# Mutations in a minibinder against an FHA domain-containing protein

The target was an FHA domain-containing protein from Eubacteriales.

Target sequence: MLRKMRKWKMNRKQVKNEGEYTPWIHLKDVHDKTRVYEYKLEGCMVVGRDPHLCDVAIVEEPTVSGRQCRLYTEENEVYLMDLDGTNPTYHNNVKVVEDVTLRSGDVISFGEMDFYVEIK

Starting binder: SEEELQRLIVRIVDQMIDQAEEEAEEVGGEEGDEAYDEVREIIEALIAAYKDTNENFAFILKLKARRVERLQEEFREAQAQ

Structure prediction before any mutation:
């Protein structure tokens, strides 16, 4: 027998106090201070042009990919990941190839868009 | 709803990871390693179930699998001391 059976305990009231880091992400357009996108990051969020595919949709911006990048949380940090769209994602003017830590005050860029990031 | 089910699945997966960690710390050795392997297998089955129908949820589950891998590696390193 190569398989072992394990009894898992499932308890509705066994809600851990660990580690639900659900910050608010603010993306503030560098070139238009009236354009701000705000989203509560519960696990992950997709940013791009297509409102059917993204949690934050930057509509009517043809230089933004349909699915441009993903932000996600892991171990109480926020990470930025490129989704291999038409245009690259940049973090502080560096092309994102491997996932990078995202912090307040950073700038993310893709297409003709530049956003200041605040993580609250 | 589908979202309520997904939140429940995440909660259950998190509980299984915590229980695997507690058991591994208690028993050690190969039995501890197997506790992590079992939860990894369950998470991978969930990923496979969702990868074509809910890519964002599958991604969240992949993050859970990465957490288990890190915990298991830390466990193996501690056992080697």

All structures and outcomes described here were predicted computationally, and none was tested by experiment.

## Ala20Arg and Phe59Gln

The first mutant combined Ala20Arg in binder helix 1 with Phe59Gln in helix 3. Ala20 had rested against target Trp8, and Phe59 among target Cys44, Arg70, Tyr72 and Met81. The predicted effect was strongly negative, so the starting binder remained the working design, the best so far and the basis for the next mutant. No reliable binding pose emerged. A polar amide probably replaced the aromatic ring poorly, although the bulky arginine may also have contributed.

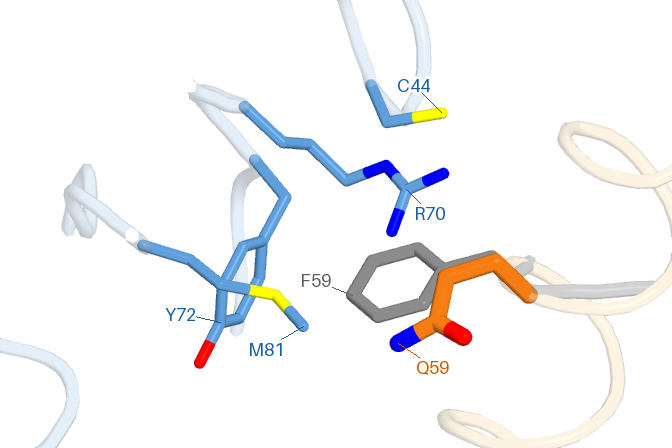
Phe59Gln laid onto the earlier pose, with the old side chain gray, the new one orange, and target Cys44, Arg70, Tyr72 and Met81 blue. Here and below, any dashes link polar atoms that lie close in one sampled model; a bond that most other predictions lack is treated as absent in the text.

## Arg66His

Binder Arg66, in helix 3, had formed a hydrogen bond with target Tyr72 and a salt bridge with target Glu74. With histidine in its place, predicted affinity fell. The binder could not be placed with confidence, perhaps because the shorter, mostly neutral histidine could not sustain the salt bridge.

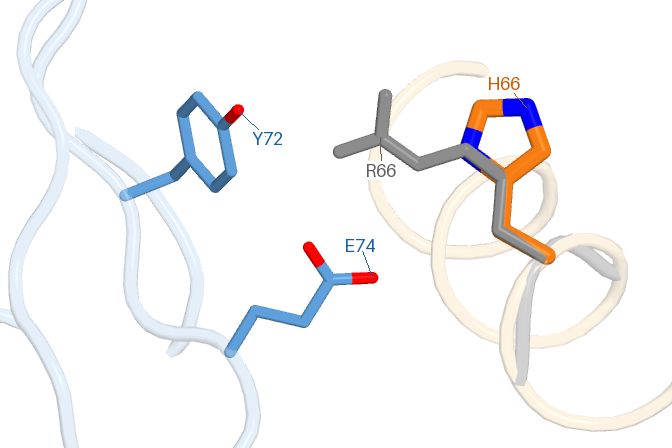
Arg66His laid onto the earlier pose, beside target Tyr72 and Glu74.

## Ile60His and Leu63Tyr

In binder helix 3, Ile60 had touched target Gly43 and Cys44, and Leu63 had touched target Tyr72. Changing them to histidine and tyrosine brought a large predicted loss. The pose became uncertain. Polar rings may have fitted badly where aliphatic side chains had packed, but the two effects could not be separated.

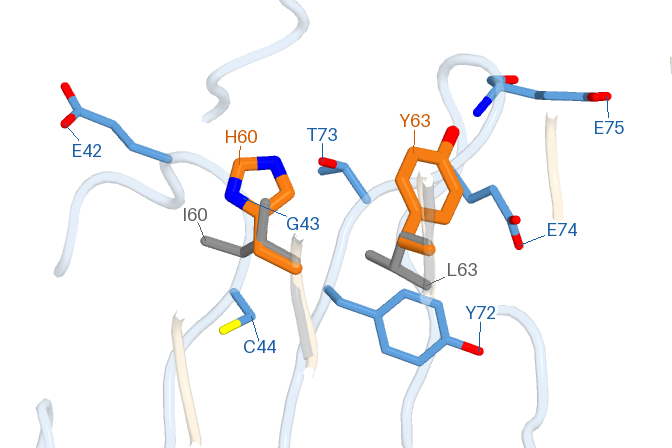
Leu63Tyr and Ile60His laid onto the earlier pose, near target Gly43, Cys44 and Tyr72.

## Phe59Trp

Phe59Trp enlarged the binder ring that sat among target Cys44, Arg70, Tyr72 and Met81. It was predicted to be severely damaging, and no dependable complex was obtained. Aromatic character alone thus seemed insufficient, and the indole was probably too large for the site.

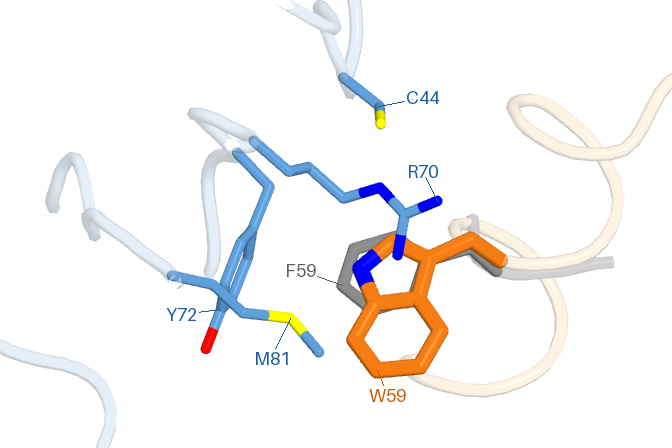
Phe59Trp among target Cys44, Arg70, Tyr72 and Met81.

## Glu31Gln

Glu31Gln neutralized a residue in binder helix 2 that had only grazed target Arg6. Predicted affinity was essentially unchanged, and the mutation was not kept. Gln31 made no lasting contact. The pose shifted, separating binder Gln19 from target Trp8 and the Lys9 backbone, and binder Glu23 from target Arg6, which suggested that these interactions mattered little.

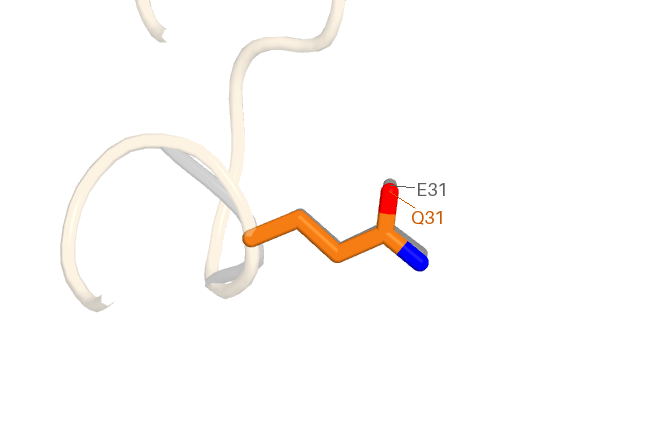
Glu31Gln, with the old binder laid onto the new pose and no target residue close enough to draw.

## Gln6Phe and Glu74Arg

Gln6Phe in helix 1 and Glu74Arg in helix 3 altered binder residues that had no stable target contact. The predicted effect was neutral, and the working design stood. Phe6 remained unengaged, while binder Arg74 formed a salt bridge with target Glu75. Any benefit may have been offset, since binder Asn56 left target Cys44 and binder Arg66 lost its hydrogen bond to target Tyr72.

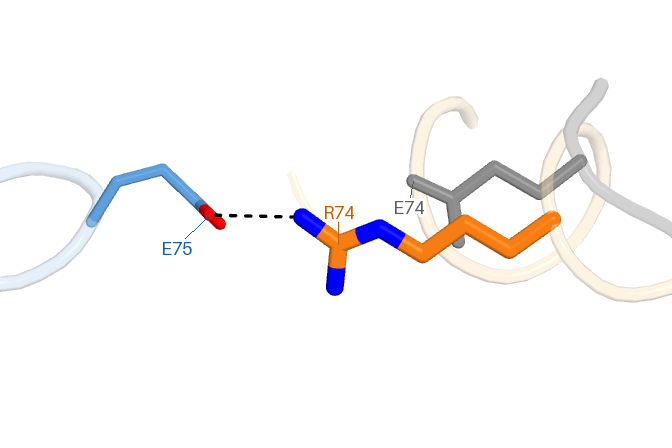
Binder Glu74Arg beside target Glu75.

## Leu63Lys

Leu63Lys placed a charge where the binder's leucine had lain against target Tyr72. Predicted affinity fell sharply, and no trustworthy pose remained. A likely cause was the cost of stripping water from a charged group at a hydrophobic contact.

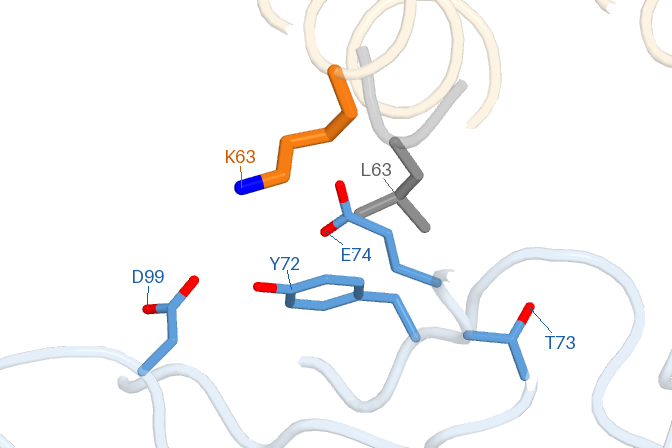
Leu63Lys with target Tyr72, Thr73, Glu74 and Asp99.

## Leu63Met

The same leucine, facing target Tyr72, was next replaced with methionine. The result was a predicted loss. Met63 still touched the tyrosine, but binder Arg66 lost its bonds to target Tyr72 and Glu74. The longer, more flexible side chain may have supported the neighbouring contacts less well than branched leucine.

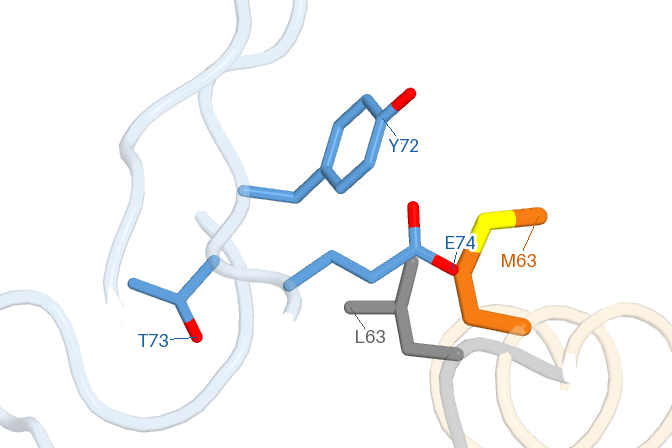
Leu63Met with target Tyr72, Thr73 and Glu74.

## Glu38Lys and Phe59Tyr

Glu38Lys reversed a charge in binder helix 2 that had paired with target Arg6, and Phe59Tyr added a hydroxyl to the ring contacting target Cys44, Arg70, Tyr72 and Met81. Together they had a negative predicted effect. The binder adopted a different pose, with Lys38 unengaged and Tyr59 hydrogen-bonded to target His31 and Asp114. Either charge repulsion or a poorly accommodated hydroxyl could have displaced it.

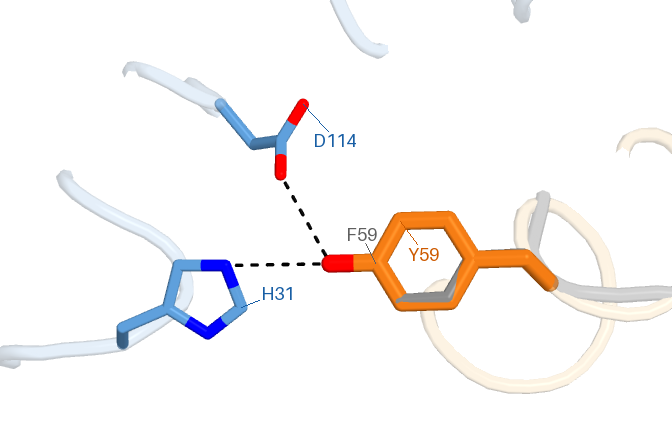
Phe59Tyr near target His31 and Asp114, with the old binder laid onto the new pose.

## Ile12Val

Ile12Val shortened a side chain in binder helix 1 that had leaned on target Met10. It was predicted to be tolerated, with no gain, and was set aside. The pose moved and Val12 held no regular contact, so packing against that methionine appeared dispensable.

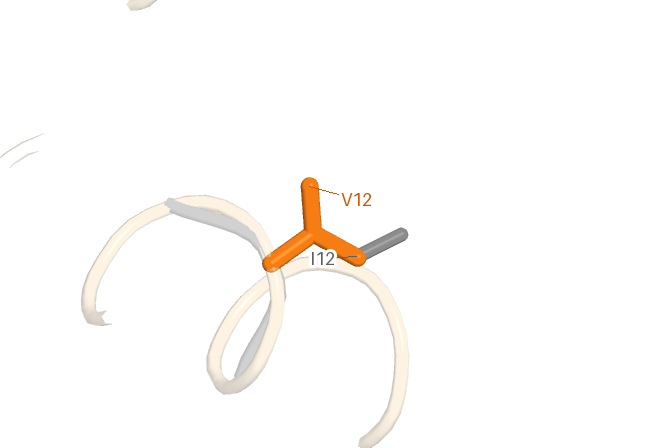
Ile12Val, with the old binder laid onto the new pose and no target residue in drawing range.

## Gln19Met

Binder Gln19, in helix 1, had packed against target Trp8 and Lys9 and hydrogen-bonded to the latter's backbone. Methionine here left predicted affinity about level and was not retained. In the shifted pose Met19 was unengaged, binder Met16 left target Trp8, and binder Glu23 and Glu38 lost contacts with target Arg6. The target's N-terminal segment again seemed to contribute little.

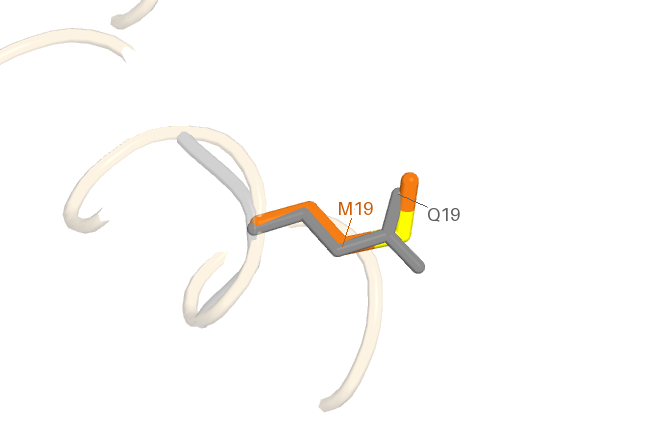
Gln19Met, with the old binder laid onto the new pose and no target residue near enough to show.

## Asp14Asn

Asp14Asn removed a negative charge from a position in binder helix 1 that had lacked a steady partner. Predicted affinity rose, and this mutant became the working design. Asn14 hydrogen-bonded to target Glu20, which also gained a salt bridge with binder Lys64. Binder Gln15 met target Val15 and binder Asp18 bonded to the backbone of target Lys16, while binder Arg66 lost its hydrogen bond to target Tyr72. The amide probably replaced repulsion from the acidic loop residue with a favorable hydrogen bond.

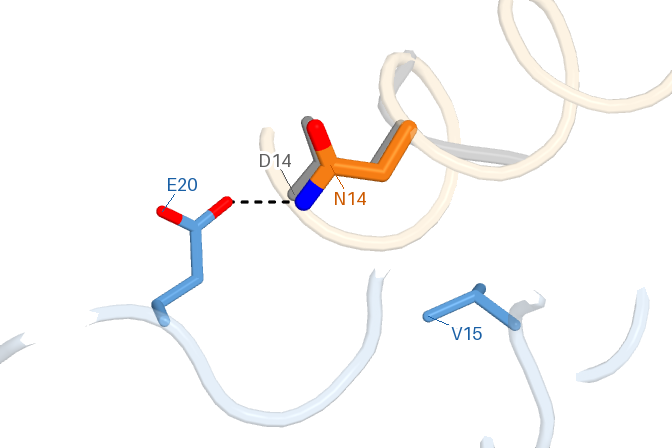
Asp14Asn with target Val15 and Glu20.

## Glu3Lys and Ile60Val

Glu3Lys reversed an unpaired charge in binder helix 1, and Ile60Val trimmed the side chain lying on target Gly43 and Cys44. The pair gave a predicted gain, and both were carried forward. Lys3 only brushed target Tyr39, Val60 preserved the isoleucine's contacts, and binder Asp18 lost its bond to target Lys16. Lysine may have suited the target's acidic loops, or valine may have fitted more closely, but neither was tested alone.

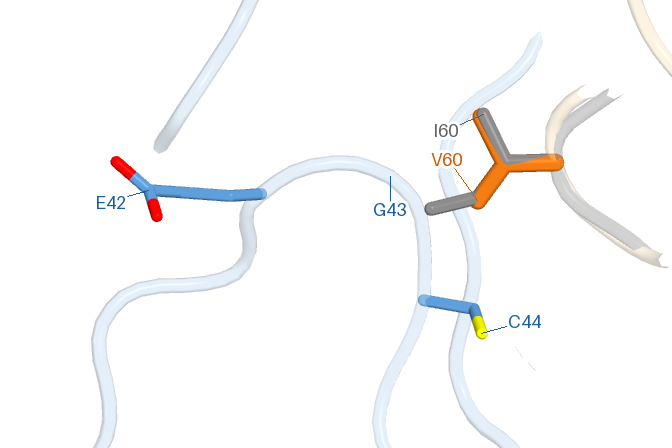
Ile60Val with target Glu42, Gly43 and Cys44.

## Phe57Ile

Phe57Ile replaced a ring in binder helix 3 that had no persistent target contact. It was predicted to be advantageous and entered the working design. Ile57 was likewise unengaged, but the pose shifted. Binder Gln6 gained a hydrogen bond to the backbone of target Glu42, binder Asn56 switched its hydrogen bond from target Arg70 to Asp55, and binder Val60 left target Cys44. Direct contacts did not explain the gain, which may have arisen from repacking between the binder's helices.

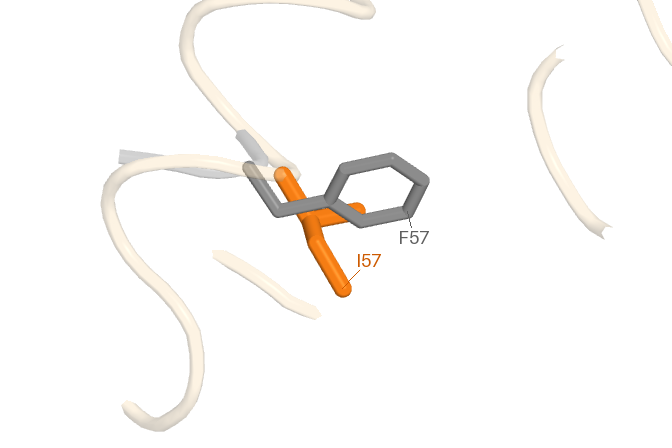
Phe57Ile, with no target residue close enough to draw.

## Met16Ile

Binder Met16, in helix 1, no longer touched the target consistently when it was changed to isoleucine. The predicted effect was negligible, and methionine was kept. Ile16 also lacked a partner, consistent with a position now outside the interface.

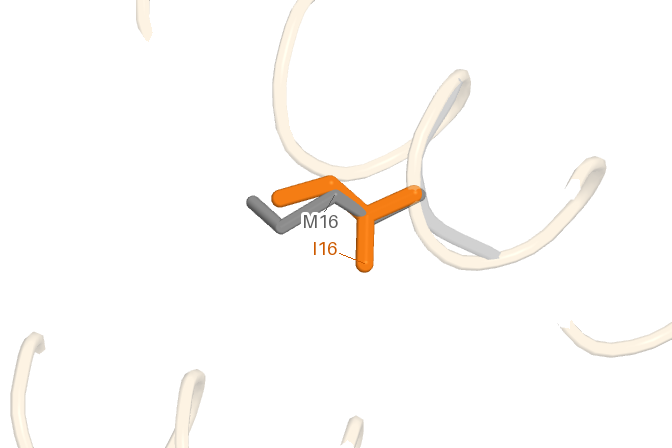
Met16Ile, with the old binder laid onto the new pose and no target residue within drawing distance.

## Val10Ile

Val10Ile enlarged a side chain in binder helix 1 that rested on target Glu20. A predicted loss followed. Ile10 kept that contact, and a shift in pose brought binder Lys3, Arg7 and Val60 against target Tyr39, Glu42 and Cys44, respectively. These added contacts did not account for the loss, though the extra bulk may have forced a poorer fit.

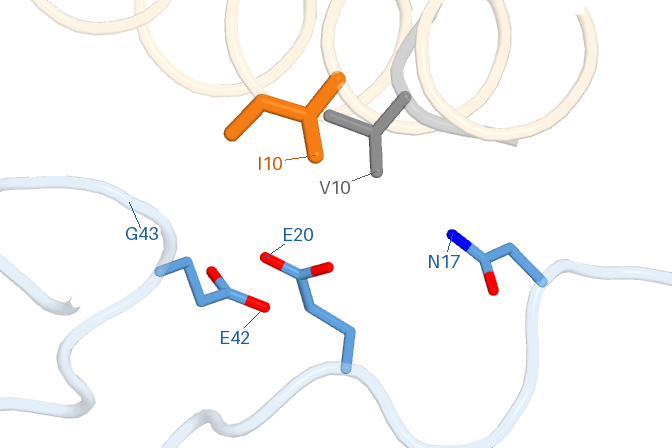
Val10Ile with target Asn17, Glu20, Glu42 and Gly43.

## Gln6Ala

Gln6Ala removed the binder amide that now bonded to the backbone of target Glu42. Predicted affinity dropped. Ala6 had no stable contact, binder Val10 left target Glu20, and binder Asn56 exchanged target Cys44 and Asp55 for target Arg70. Binder Lys3 paired with target Asp55 and binder Val60 regained target Cys44, without compensating. Although replaceable earlier, when it had no partner, the glutamine had probably come to steady the pose.

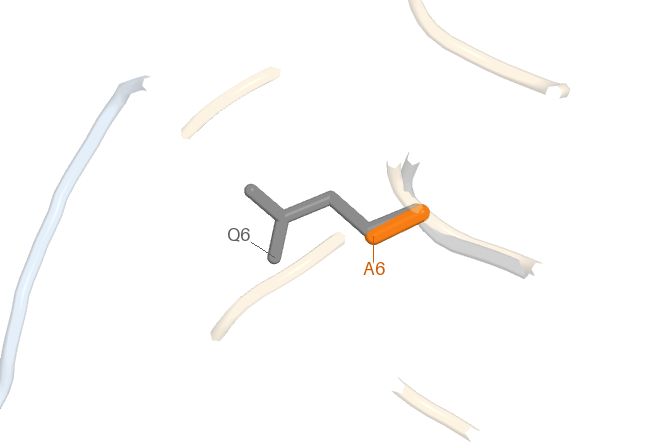
Gln6Ala, with the old binder laid onto the new pose and no target residue near enough to draw.

## Glu55Tyr and Arg66Gln

In binder helix 3, Glu55 had formed salt bridges with target Arg67 and Arg70, and Arg66 with target Glu74. Their replacement by tyrosine and glutamine was predicted to be highly damaging. Neither new residue held a contact, and binder Arg70 stopped packing against target Glu75. Lost charge pairing was the likely cause, although each mutation's share was unknown.

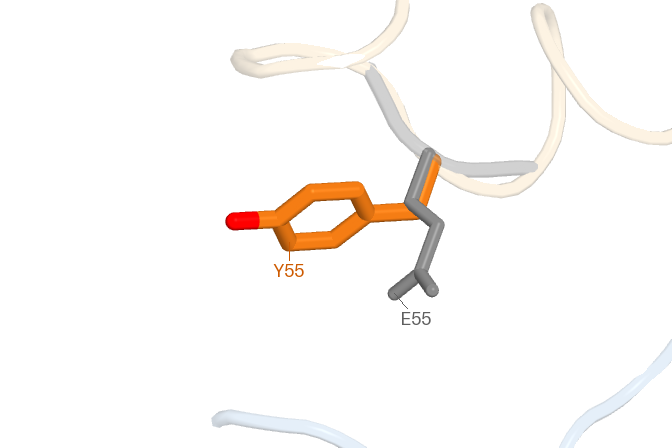
Glu55Tyr, with the old binder laid onto the new pose and no target residue in drawing range.

## Ala35Leu

Ala35Leu added bulk in binder helix 2, where alanine had no regular target contact. Predicted affinity held steady, and the mutation was not adopted. Leu35 lay against target Arg6, and the shifted pose restored the contacts of binder Ala20 and Val39 with target Trp8 and of binder Glu23 with target Arg6. Recovering this segment apparently offered little.

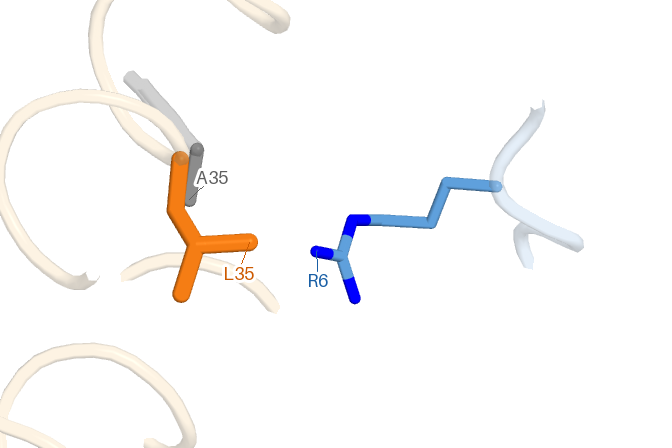
Ala35Leu beside target Arg6.

## The final design and what the predictions favored

The best design carried Glu3Lys, Asp14Asn, Phe57Ile and Ile60Val. It showed a large predicted gain over the start and a confidently modelled interface.

Final binder: SEKELQRLIVRIVNQMIDQAEEEAEEVGGEEGDEAYDEVREIIEALIAAYKDTNENIAFVLKLKARRVERLQEEFREAQAQ

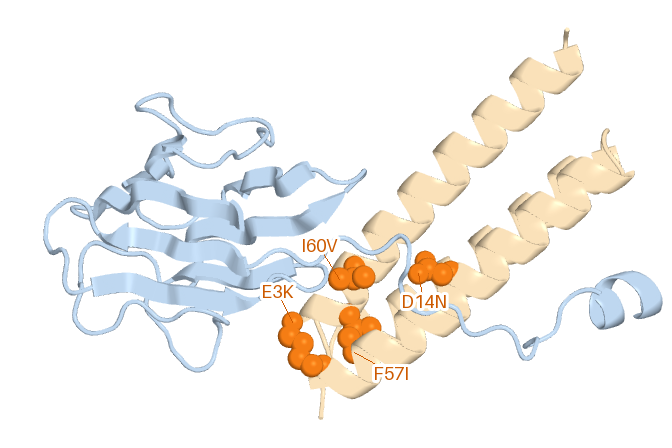
The final complex, with the target pale blue, the binder pale orange and the side chains that differ from the start as orange spheres.

The predictions favored a closely fitted hydrophobic centre on binder helix 3: phenylalanine at 59 against target Cys44, Arg70, Tyr72 and Met81, leucine at 63 against target Tyr72, and a small branched residue at 60 beside target Gly43. Complementary charges flanked this centre, with binder Glu55 facing target Arg67 and Arg70, binder Arg66 facing target Glu74, and binder Arg70 facing target Glu74 and Glu75. Binder Asn56 added a hydrogen bond to target Asp55, and isoleucine was preferred to phenylalanine at 57, probably indirectly.

Opposite the target's acidic loops, the predictions favored amides and basic side chains. Target Glu20 was met by binder Asn14, Lys64 and the compact Val10, and target Glu42 by binder Gln6 and Arg7.

They disfavored a larger ring at binder position 59, lysine or methionine at 63, an acid at 14, extra bulk at 10, truncation at 6, and removal of the flanking salt bridges. Contacts with target Arg6 through Met10 could be lost or regained with little predicted effect.